We begin with a nanobody, a single small antibody domain of 120 residues, whose three variable loops (CDR1, CDR2 and CDR3) do most of the touching. Its starting sequence is: EVQLAESGGGLVEPGGSLRLSCAASGRISIILLMGWGRQAPGKQRELVATILIFGPTYYVDSVKGRFTISRDNAKNTVYLQMNSLKPEDTAVYYCNAVALLRSGTLEESWGQGTQVTVSS
The target is a winged helix DNA-binding domain-containing protein from Candidatus Marsarchaeota group 2, possibly one domain of it: MSERVKIRLYILLTLYVYRELSFMGIYKILNGRFKLTKGRLDYHLKQLCQEGLLTYRKSFPFLDGSRVKYRITQKGIDEITEIRNMIEVHIGDFDNEH

The predicted pose of the binder on its target:
């Protein structure tokens, strides 16, 4: 399974569990595992939003400046379930591949 | 439907250690994530530690360096080693799992909880 697919899966799973996270919230959880720069994370989040897998809202606390909060959509949840076959082939090898 | 069975909670003095365990069972195809949340009296439940299917871990800042999460895939079991315990770690600790069921649906499940009390 490609690194791109793993990064996308982990973003979706992270937001499924945490429900709503800022950019930095996601970055802290995923940082270091994939040599993930802030620019690369931003790229993936924008792609997932464009695909309808994530949605976002803007929050403007005056003292904190602009913040974006991300959430997983139903389409994003469906994406997690569709990759299970890829996960099973990649991980599973329990004598019964069929 | 996933069943989560927790154990290992108890009463311990500050600076002590506990090891929590949680076994998952049911009609599971793959467990994508396991973890632990905790809820102190009068507070919202917070995620404490998670471990993802390919190994990456996450810890809330207040427990980094003191808590270690691990999983035994053969037993569908997650562990939380809690060292250098403080009174503020007192909470009900809940096992958490995100699984793809054999039916093809995604399910997030929480255990019944186990009490951890840190006091002298």
């Amino acid at each position: 399974m490609s690194e791109r697919v793993k990064i996308r899966l982990y973003i979706l799973l992270t937001l499924y569990v945490y429900r709503e996270l800022s950019f930095m919230g996601i970055y802290k959880i995923l940082n270091g595992r994939f040599k993930l720069t802030k620019g690369r994370l931003d790229y993936h989040l924008k792609q997932l939003c464009q695909e309808g897998l994530l949605t976002y809202r803007k929050s403007f606390p005056f003292l904190d400046g602009s913040r974006v909060k991300y959430r997983i959509t139903q389409k994003g949840i469906d994406e997690i379930t569709e990759i299970r076959n890829m996960i099973e082939v990649h991980i599973g090898d329990f004598d019964n591949e069929h | 439907e996933v069943q989560l069975a927790e154990s290992g909670g108890g009463l311990v003095e500050p600076g002590g250690s506990l090891r929590l365990s949680c076994a998952a069972s049911g009609r599971i195809s793959i467990i994508l994530l396991m973890g632990w949340g905790r809820q102190a009296p009068g507070k919202q439940r917070e995620l404490v530690a998670t471990i993802l299917i390919f190994g990456p871990t996450y810890y809330v800042d207040s427990v980094k360096g003191r808590f270690t999460i691990s999983r035994d895939n053969a037993k569908n079991t997650v562990y939380l080693q809690m060292n250098s315990l403080k009174p503020e770690d007192t909470a009900v600790y809940y096992c958490n799992a995100v699984a793809l069921l054999r039916s093809g649906t995604l399910e997030e499940s929480w255990g019944q909880g186990t009490q951890v009390t840190v006091s002298s």
Every structure here, and every shift in binding, is computed; nothing has been measured.

In the starting model, the binder lies across helices of the target. From CDR1, Leu32 meets the target's Leu13 and Leu33 meets its Val17. In CDR2, Leu52, Phe54 and Pro56 gather around the target's Tyr10, while Tyr58 covers Tyr18 and Ile29. In CDR3, Val98 and Leu106 sit against the target's Tyr16, and Leu100 lies along Thr81 and Arg84. Residues are numbered sequentially along each chain. Each variant below is built on the best design so far and compared with it.

Q: Take two CDR3 mutations together, L101D and E108L. Does this variant hold on to the target more tightly?

A: Seemingly not; its grip is predicted to loosen, and the best design so far stays as it is. Before the change, Leu101 gives a backbone hydrogen bond to the target's Arg84, and Glu108 only grazes Tyr16 and Val17. The model settles on no reliable pose for the variant, so we can't read its new contacts or say which mutation does the harm.

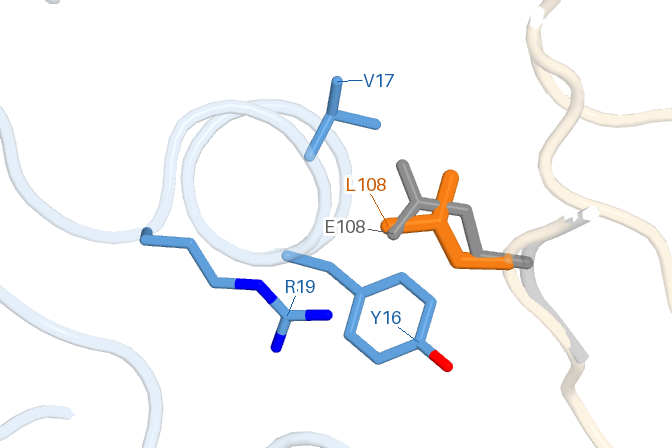
The E108L mutation, with the old side chain in gray, the new one in orange and the target's Tyr16, Val17 and Arg19 in blue. These views use one predicted model apiece and draw its polar contacts as dashes; the description keeps to bonds found in a majority of the models.

Q: Now a single mutation in CDR2. How's binding affected by Y58D?

A: Negatively, by prediction, and the variant is set aside. Tyr58 lies against the target's Tyr18 and Ile29, and the model gives no dependable placement for its replacement. A likely reason is that aspartate swaps a broad aromatic ring for a small, charged group, a poor partner for a greasy residue like Ile29.

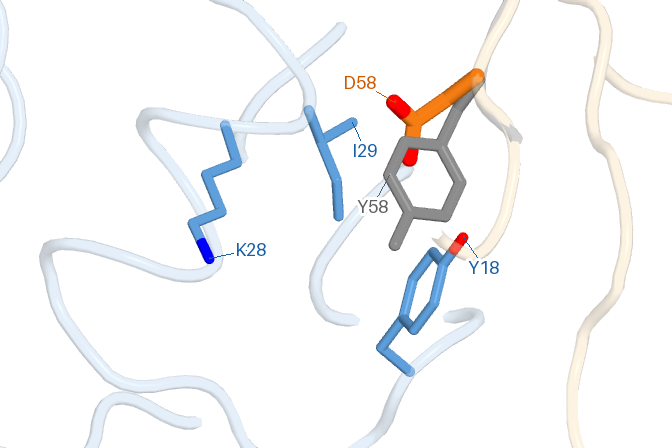
The Y58D mutation, laid onto the earlier design's pose, near the target's Tyr18, Lys28 and Ile29.

Q: Three mutations arrive at once: F54M in CDR2, with L100G and L106P in CDR3. Does this variant impair binding of the binder to the target?

A: Yes, binding is predicted to be impaired, so the best design so far is unchanged. Phe54 touches the target's Met1, Lys6 and Tyr10, Leu100 covers Thr81 and Arg84, and Leu106 meets Tyr16 and Ile80. The variant has no trustworthy pose. All three mutations plausibly give up useful surface, most obviously L100G, since glycine has no side chain, but the blame can't be divided.

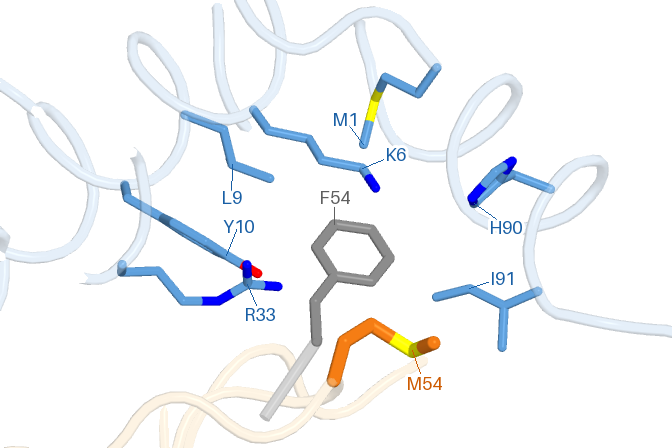
The F54M mutation, laid onto the earlier design's pose, near target residues including Met1, Lys6 and Tyr10.

Q: Back to CDR2 and a single mutation, P56D. Which direction does the affinity for the target move?

A: Upward, and by a large predicted margin; this variant becomes the best design so far. Pro56 already rests against the target's Tyr10 and Arg33. Asp56 keeps both contacts and adds a salt bridge with Lys6 and a hydrogen bond to Tyr10. The gain plausibly comes from placing a negative charge near a positive lysine, something proline can't offer.

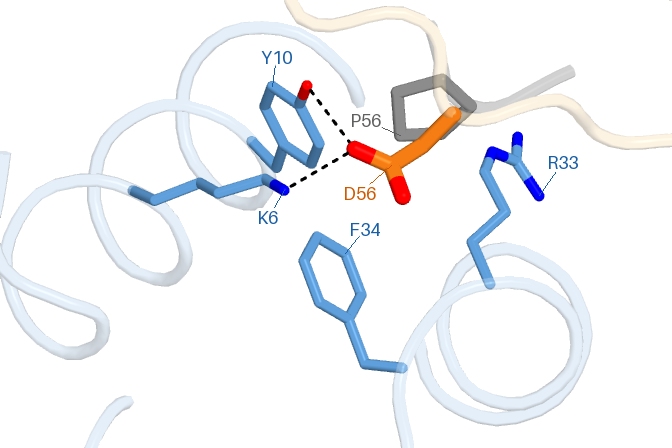
The P56D mutation near the target's Lys6, Tyr10, Arg33 and Phe34.

Q: Starting from the design with Asp56, how would I53V and D56Y in CDR2, together with E108F in CDR3, change the binder's engagement with the target?

A: They are predicted to weaken it, and Asp56 stays. Yet the modelled contacts look rich. Val53 reaches the target's Ile87 and Ile91, Tyr56 lies on Tyr10, Leu30 and Arg33 and bonds to the backbone of Ile29, and Phe108 covers Tyr16 and Val17. Salt bridges from Asp56 to Lys6 and from Glu108 to Arg19 disappear. The contacts alone don't settle why the balance falls this way.

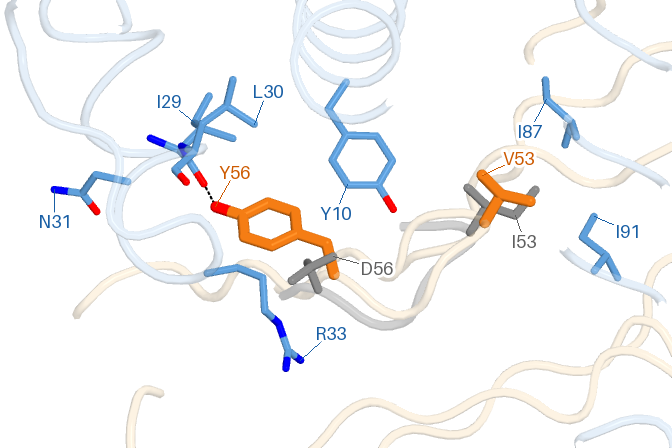
The I53V and D56Y mutations near target residues including Tyr10, Ile29, Arg33, Ile87 and Ile91.

Q: What about G104N, alone in CDR3? Does this variant hold on to the target more tightly?

A: Seemingly not; its predicted grip stays similar, and the mutation isn't carried forward. Gly104 lies at the fringe, brushing the target's Thr81. Asn104 brushes Thr81 and Arg84, just as lightly. With so little contact either way, a small effect is unsurprising.

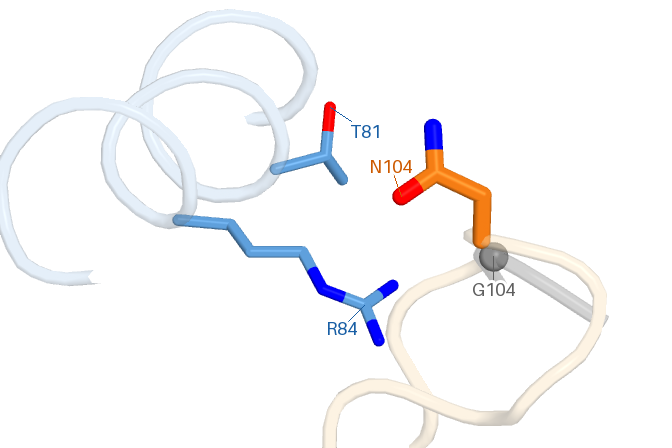
The G104N mutation near the target's Thr81 and Arg84.

Q: Next, S29R in CDR1 is paired with E108F in CDR3. How's binding affected?

A: Very negatively, in the prediction, so the best design so far stands. Ser29 has a hydrogen bond to the target's Arg84; Arg29 trades it for a salt bridge with Glu88. Phe108 again covers Tyr16 and Val17 but gives up the salt bridge with Arg19, and Leu100 loses its contact with Thr81. One possible cost is bringing a second positive charge close to Arg84, though the two mutations aren't separated.

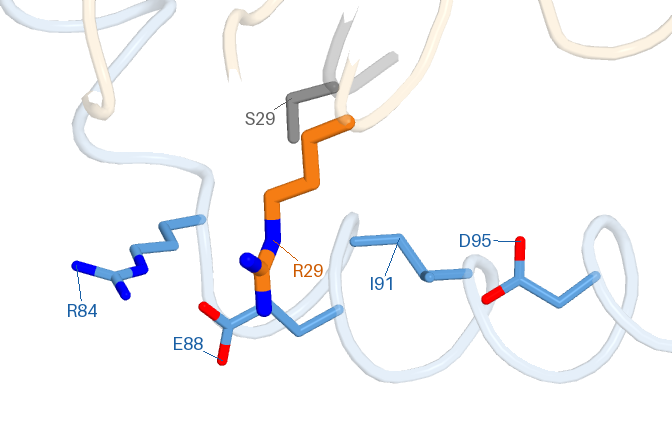
The S29R mutation near the target's Arg84, Glu88, Ile91 and Asp95.

Q: Consider I30Q and L32W in CDR1 with D56Y in CDR2. Does this variant impair binding of the binder to the target?

A: Yes, the model expects binding to be badly impaired, and none of the three is kept. The binder takes up a different pose. Ile30 had rested on the target's Arg84 and Ile87, while Gln30 only skims Val17. Trp32 spreads over Leu13, Thr14, Val17 and Tyr18, and Tyr56 now lands on Ile77 and Thr81, with a hydrogen bond to Asp78. Putting a polar side chain in place of greasy Ile30 may contribute, but the wholesale shift hides each mutation's share.

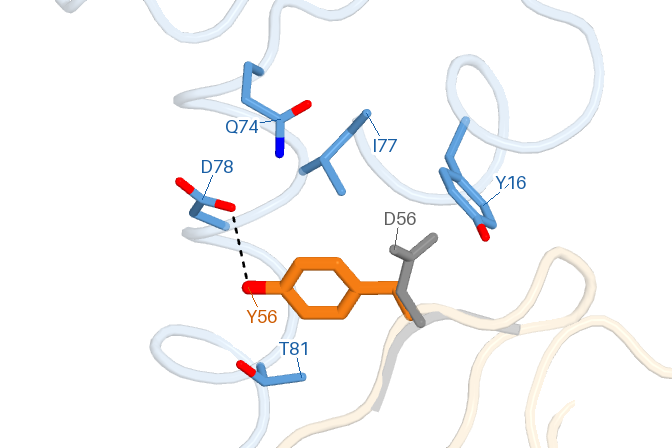
The D56Y mutation, with the old binder laid onto the new pose, near the target's Tyr16, Gln74, Ile77, Asp78 and Thr81.

Q: Position 30 returns with I30Y, joined by E107V in CDR3. Which direction does the affinity for the target move?

A: Downward, by prediction, so Ile30 and Glu107 remain. Tyr30 keeps the contacts with the target's Arg84 and Ile87 and adds Ile83, while residue 107 merely grazes Tyr16 before and after. What goes missing is the hydrogen bond from the binder's Ser29 to Arg84. That loss may matter, but more contact at position 30 clearly doesn't guarantee a better score from the model.

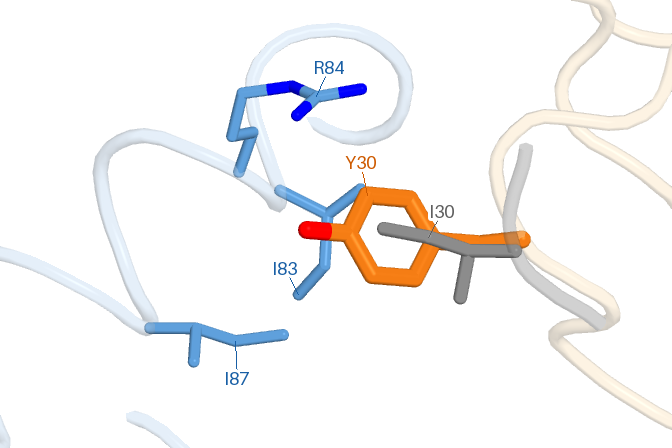
The I30Y mutation near the target's Ile83, Arg84 and Ile87.

Q: How would S29K in CDR1, with T50D and I53M in CDR2, change the binder's engagement with the target?

A: They are predicted to weaken it greatly, and the best design so far holds. Ser29 and Thr50 have hydrogen bonds to the target's Arg84 and Arg33 respectively, while Ile53 lightly touches Leu9, Tyr10 and Ile87. No pose of the variant can be relied on. Lysine at 29, like arginine before it, would set positive charge near Arg84, which may be part of the trouble.

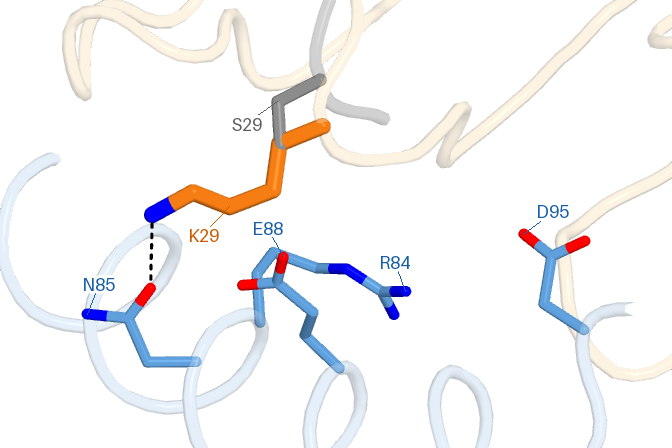
The S29K mutation near the target's Arg84, Asn85, Glu88 and Asp95.

Q: Here are L33I in CDR1 and F54M and G55E in CDR2. Does this variant hold on to the target more tightly?

A: Seemingly not; its grip is predicted to loosen a great deal, and the mutations are dropped. Phe54 is the main contact at stake, touching the target's Met1, Lys6 and Tyr10 and giving Tyr10 a backbone hydrogen bond. Leu33 and Gly55 only skim Val17 and Tyr10. The new pose is unreliable, but trading Phe54's flat aromatic ring for methionine is a plausible part of the loss.

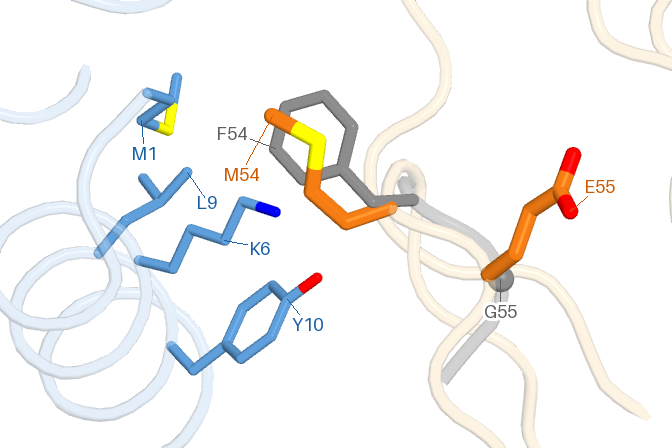
The F54M and G55E mutations near the target's Met1, Lys6, Leu9 and Tyr10.

Q: Try L52F and F54H in CDR2 with L100R in CDR3. How's binding affected?

A: Very negatively, according to the model, and the best design so far is untouched. Leu52 lies on the target's Tyr10 and Arg33, Phe54 on Met1, Lys6 and Tyr10, and Leu100 on Thr81 and Arg84. Without a credible new pose, we can only infer. Arginine at 100 would face the like charge of Arg84, and histidine is more polar than phenylalanine. L52F can't be judged from this company.

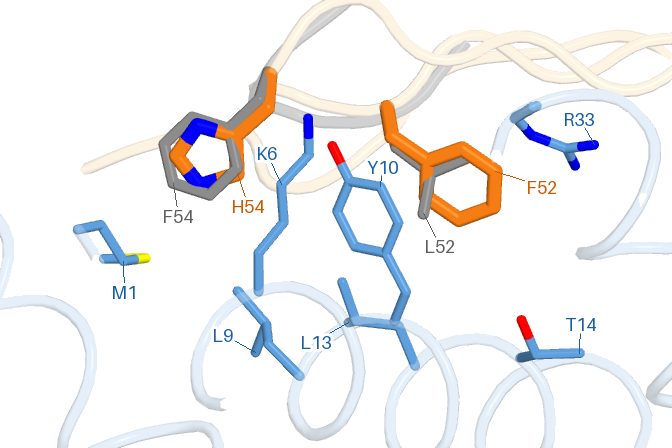
The L52F and F54H mutations, laid onto the earlier design's pose, near target residues including Met1, Tyr10, Leu13 and Arg33.

Q: Now I53V stands alone in CDR2. Does it impair binding of this binder to the target?

A: Yes, binding is predicted to be strongly impaired, so Ile53 stays. Ile53 lightly touches the target's Leu9, Tyr10 and Ile87; the smaller Val53 keeps only the first two. Losing a faint contact seems too little to explain so large a drop.

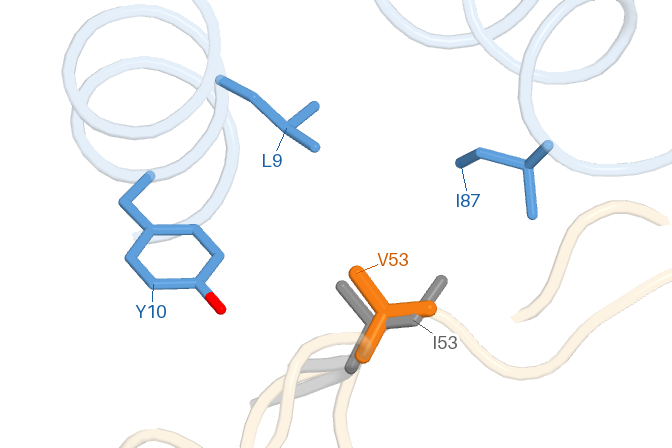
The I53V mutation near the target's Leu9, Tyr10 and Ile87.

Q: Two aromatic residues enter CDR2 together, L52F and D56Y. Which direction does the affinity for the target move?

A: Upward, and far, by prediction; this pair is carried forward in the new best design so far. The pose shifts. Phe52 covers the target's Tyr10 and Leu13, and Tyr56 lies on Tyr10, Gly32 and Arg33 while bonding to the backbone of Ile29. Asp56's salt bridge with Lys6 goes, and so do Phe54's contacts with Lys6 and Tyr10. Broad aromatic surface plausibly repays those losses, but the pair can't be split.

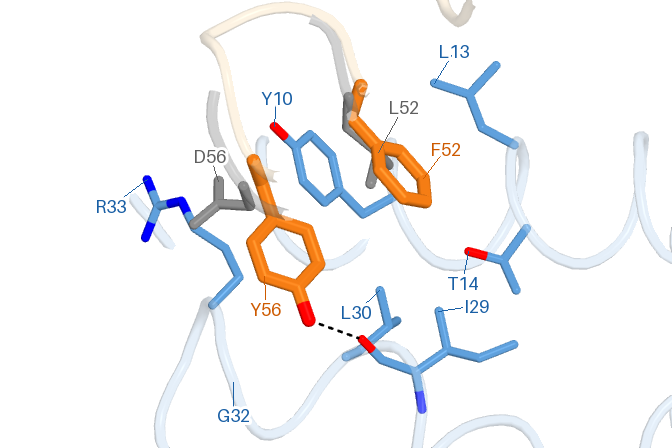
The L52F and D56Y mutations near target residues including Tyr10, Leu13, Ile29, Gly32 and Arg33.

Q: With Phe52 and Tyr56 in place, how would L32K in CDR1 change the binder's engagement with the target?

A: It is predicted to weaken engagement severely, and Leu32 is kept. Leu32 sits against the target's Leu13, one greasy side chain on another. Lysine would bring a positive charge to that spot, a likely mismatch, and the model finds no firm pose for it.

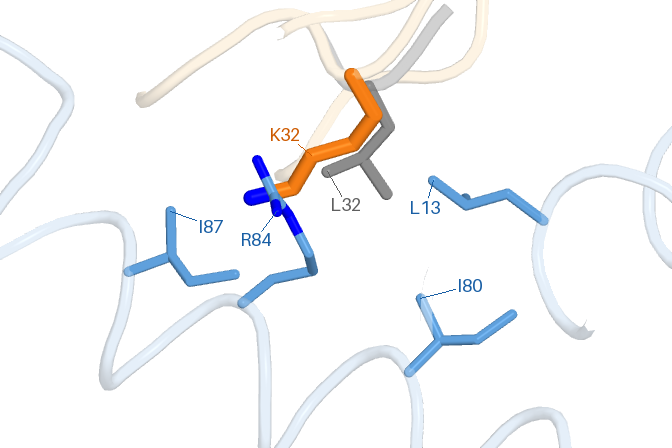
The L32K mutation near the target's Leu13, Ile80, Arg84 and Ile87.

Q: Finally for CDR2 and CDR3 together: I53V, G104N and E108L. Does this variant hold on to the target more tightly?

A: Seemingly yes; the predicted grip is plainly better, and all three mutations join the best design so far. Val53 keeps its backbone hydrogen bond to the target's Tyr10 and now touches Ile91. Leu108 gives up the salt bridge with Arg19 but covers Tyr16 and Val17, and Asn104 still only brushes Thr81 and Arg84. Extra greasy contact is a plausible reason, though no single mutation can claim the gain.

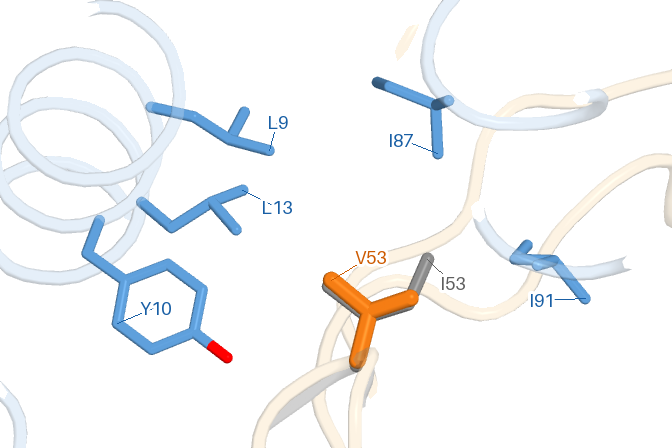
The I53V mutation near the target's Leu9, Tyr10, Leu13, Ile87 and Ile91.

That variant is the overall best, predicted to bind far better than the starting design, from which it differs by L52F, I53V, P56Y, G104N and E108L: EVQLAESGGGLVEPGGSLRLSCAASGRISIILLMGWGRQAPGKQRELVATIFVFGYTYYVDSVKGRFTISRDNAKNTVYLQMNSLKPEDTAVYYCNAVALLRSNTLELSWGQGTQVTVSS

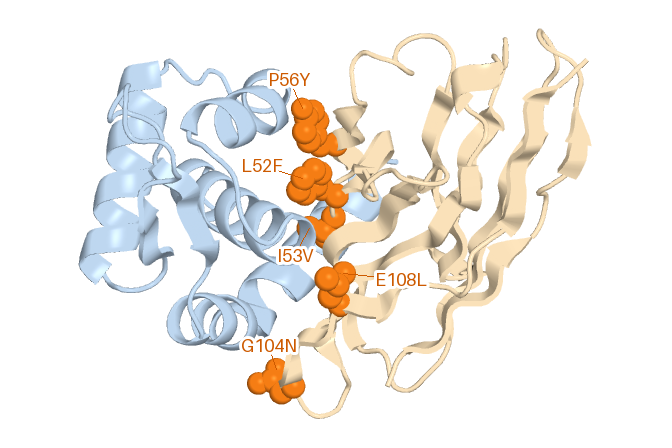
The whole final complex, with the target in pale blue, the binder in pale orange and the side chains that differ from the start as orange spheres.

So what does this target want from a binder? The predictions favor a largely greasy, aromatic face. In CDR2, Phe52 and Tyr56 work as a pair around the target's Tyr10; tyrosine at 56 fares poorly in the combinations tried without Phe52, where aspartate, reaching Lys6, does better than proline. Phe54 is best kept, since every variant replacing it fares worse, always in company. Position 58 favors an aromatic residue over aspartate. Valine at 53 depends on its surroundings: harmful alone earlier, acceptable in the final set.

In CDR1, the predictions favor greasy residues at 30 and 32 and small, polar Ser29 beside Arg84. In CDR3, leucines at 100 and 106 serve the greasy contacts, leucine at 108 suits the final design, and position 104 tolerates change. What to avoid is charge at 32 or 58 and, more tentatively, added positive charge near Arg84. Above all, a mutation is best judged in the design that will carry it.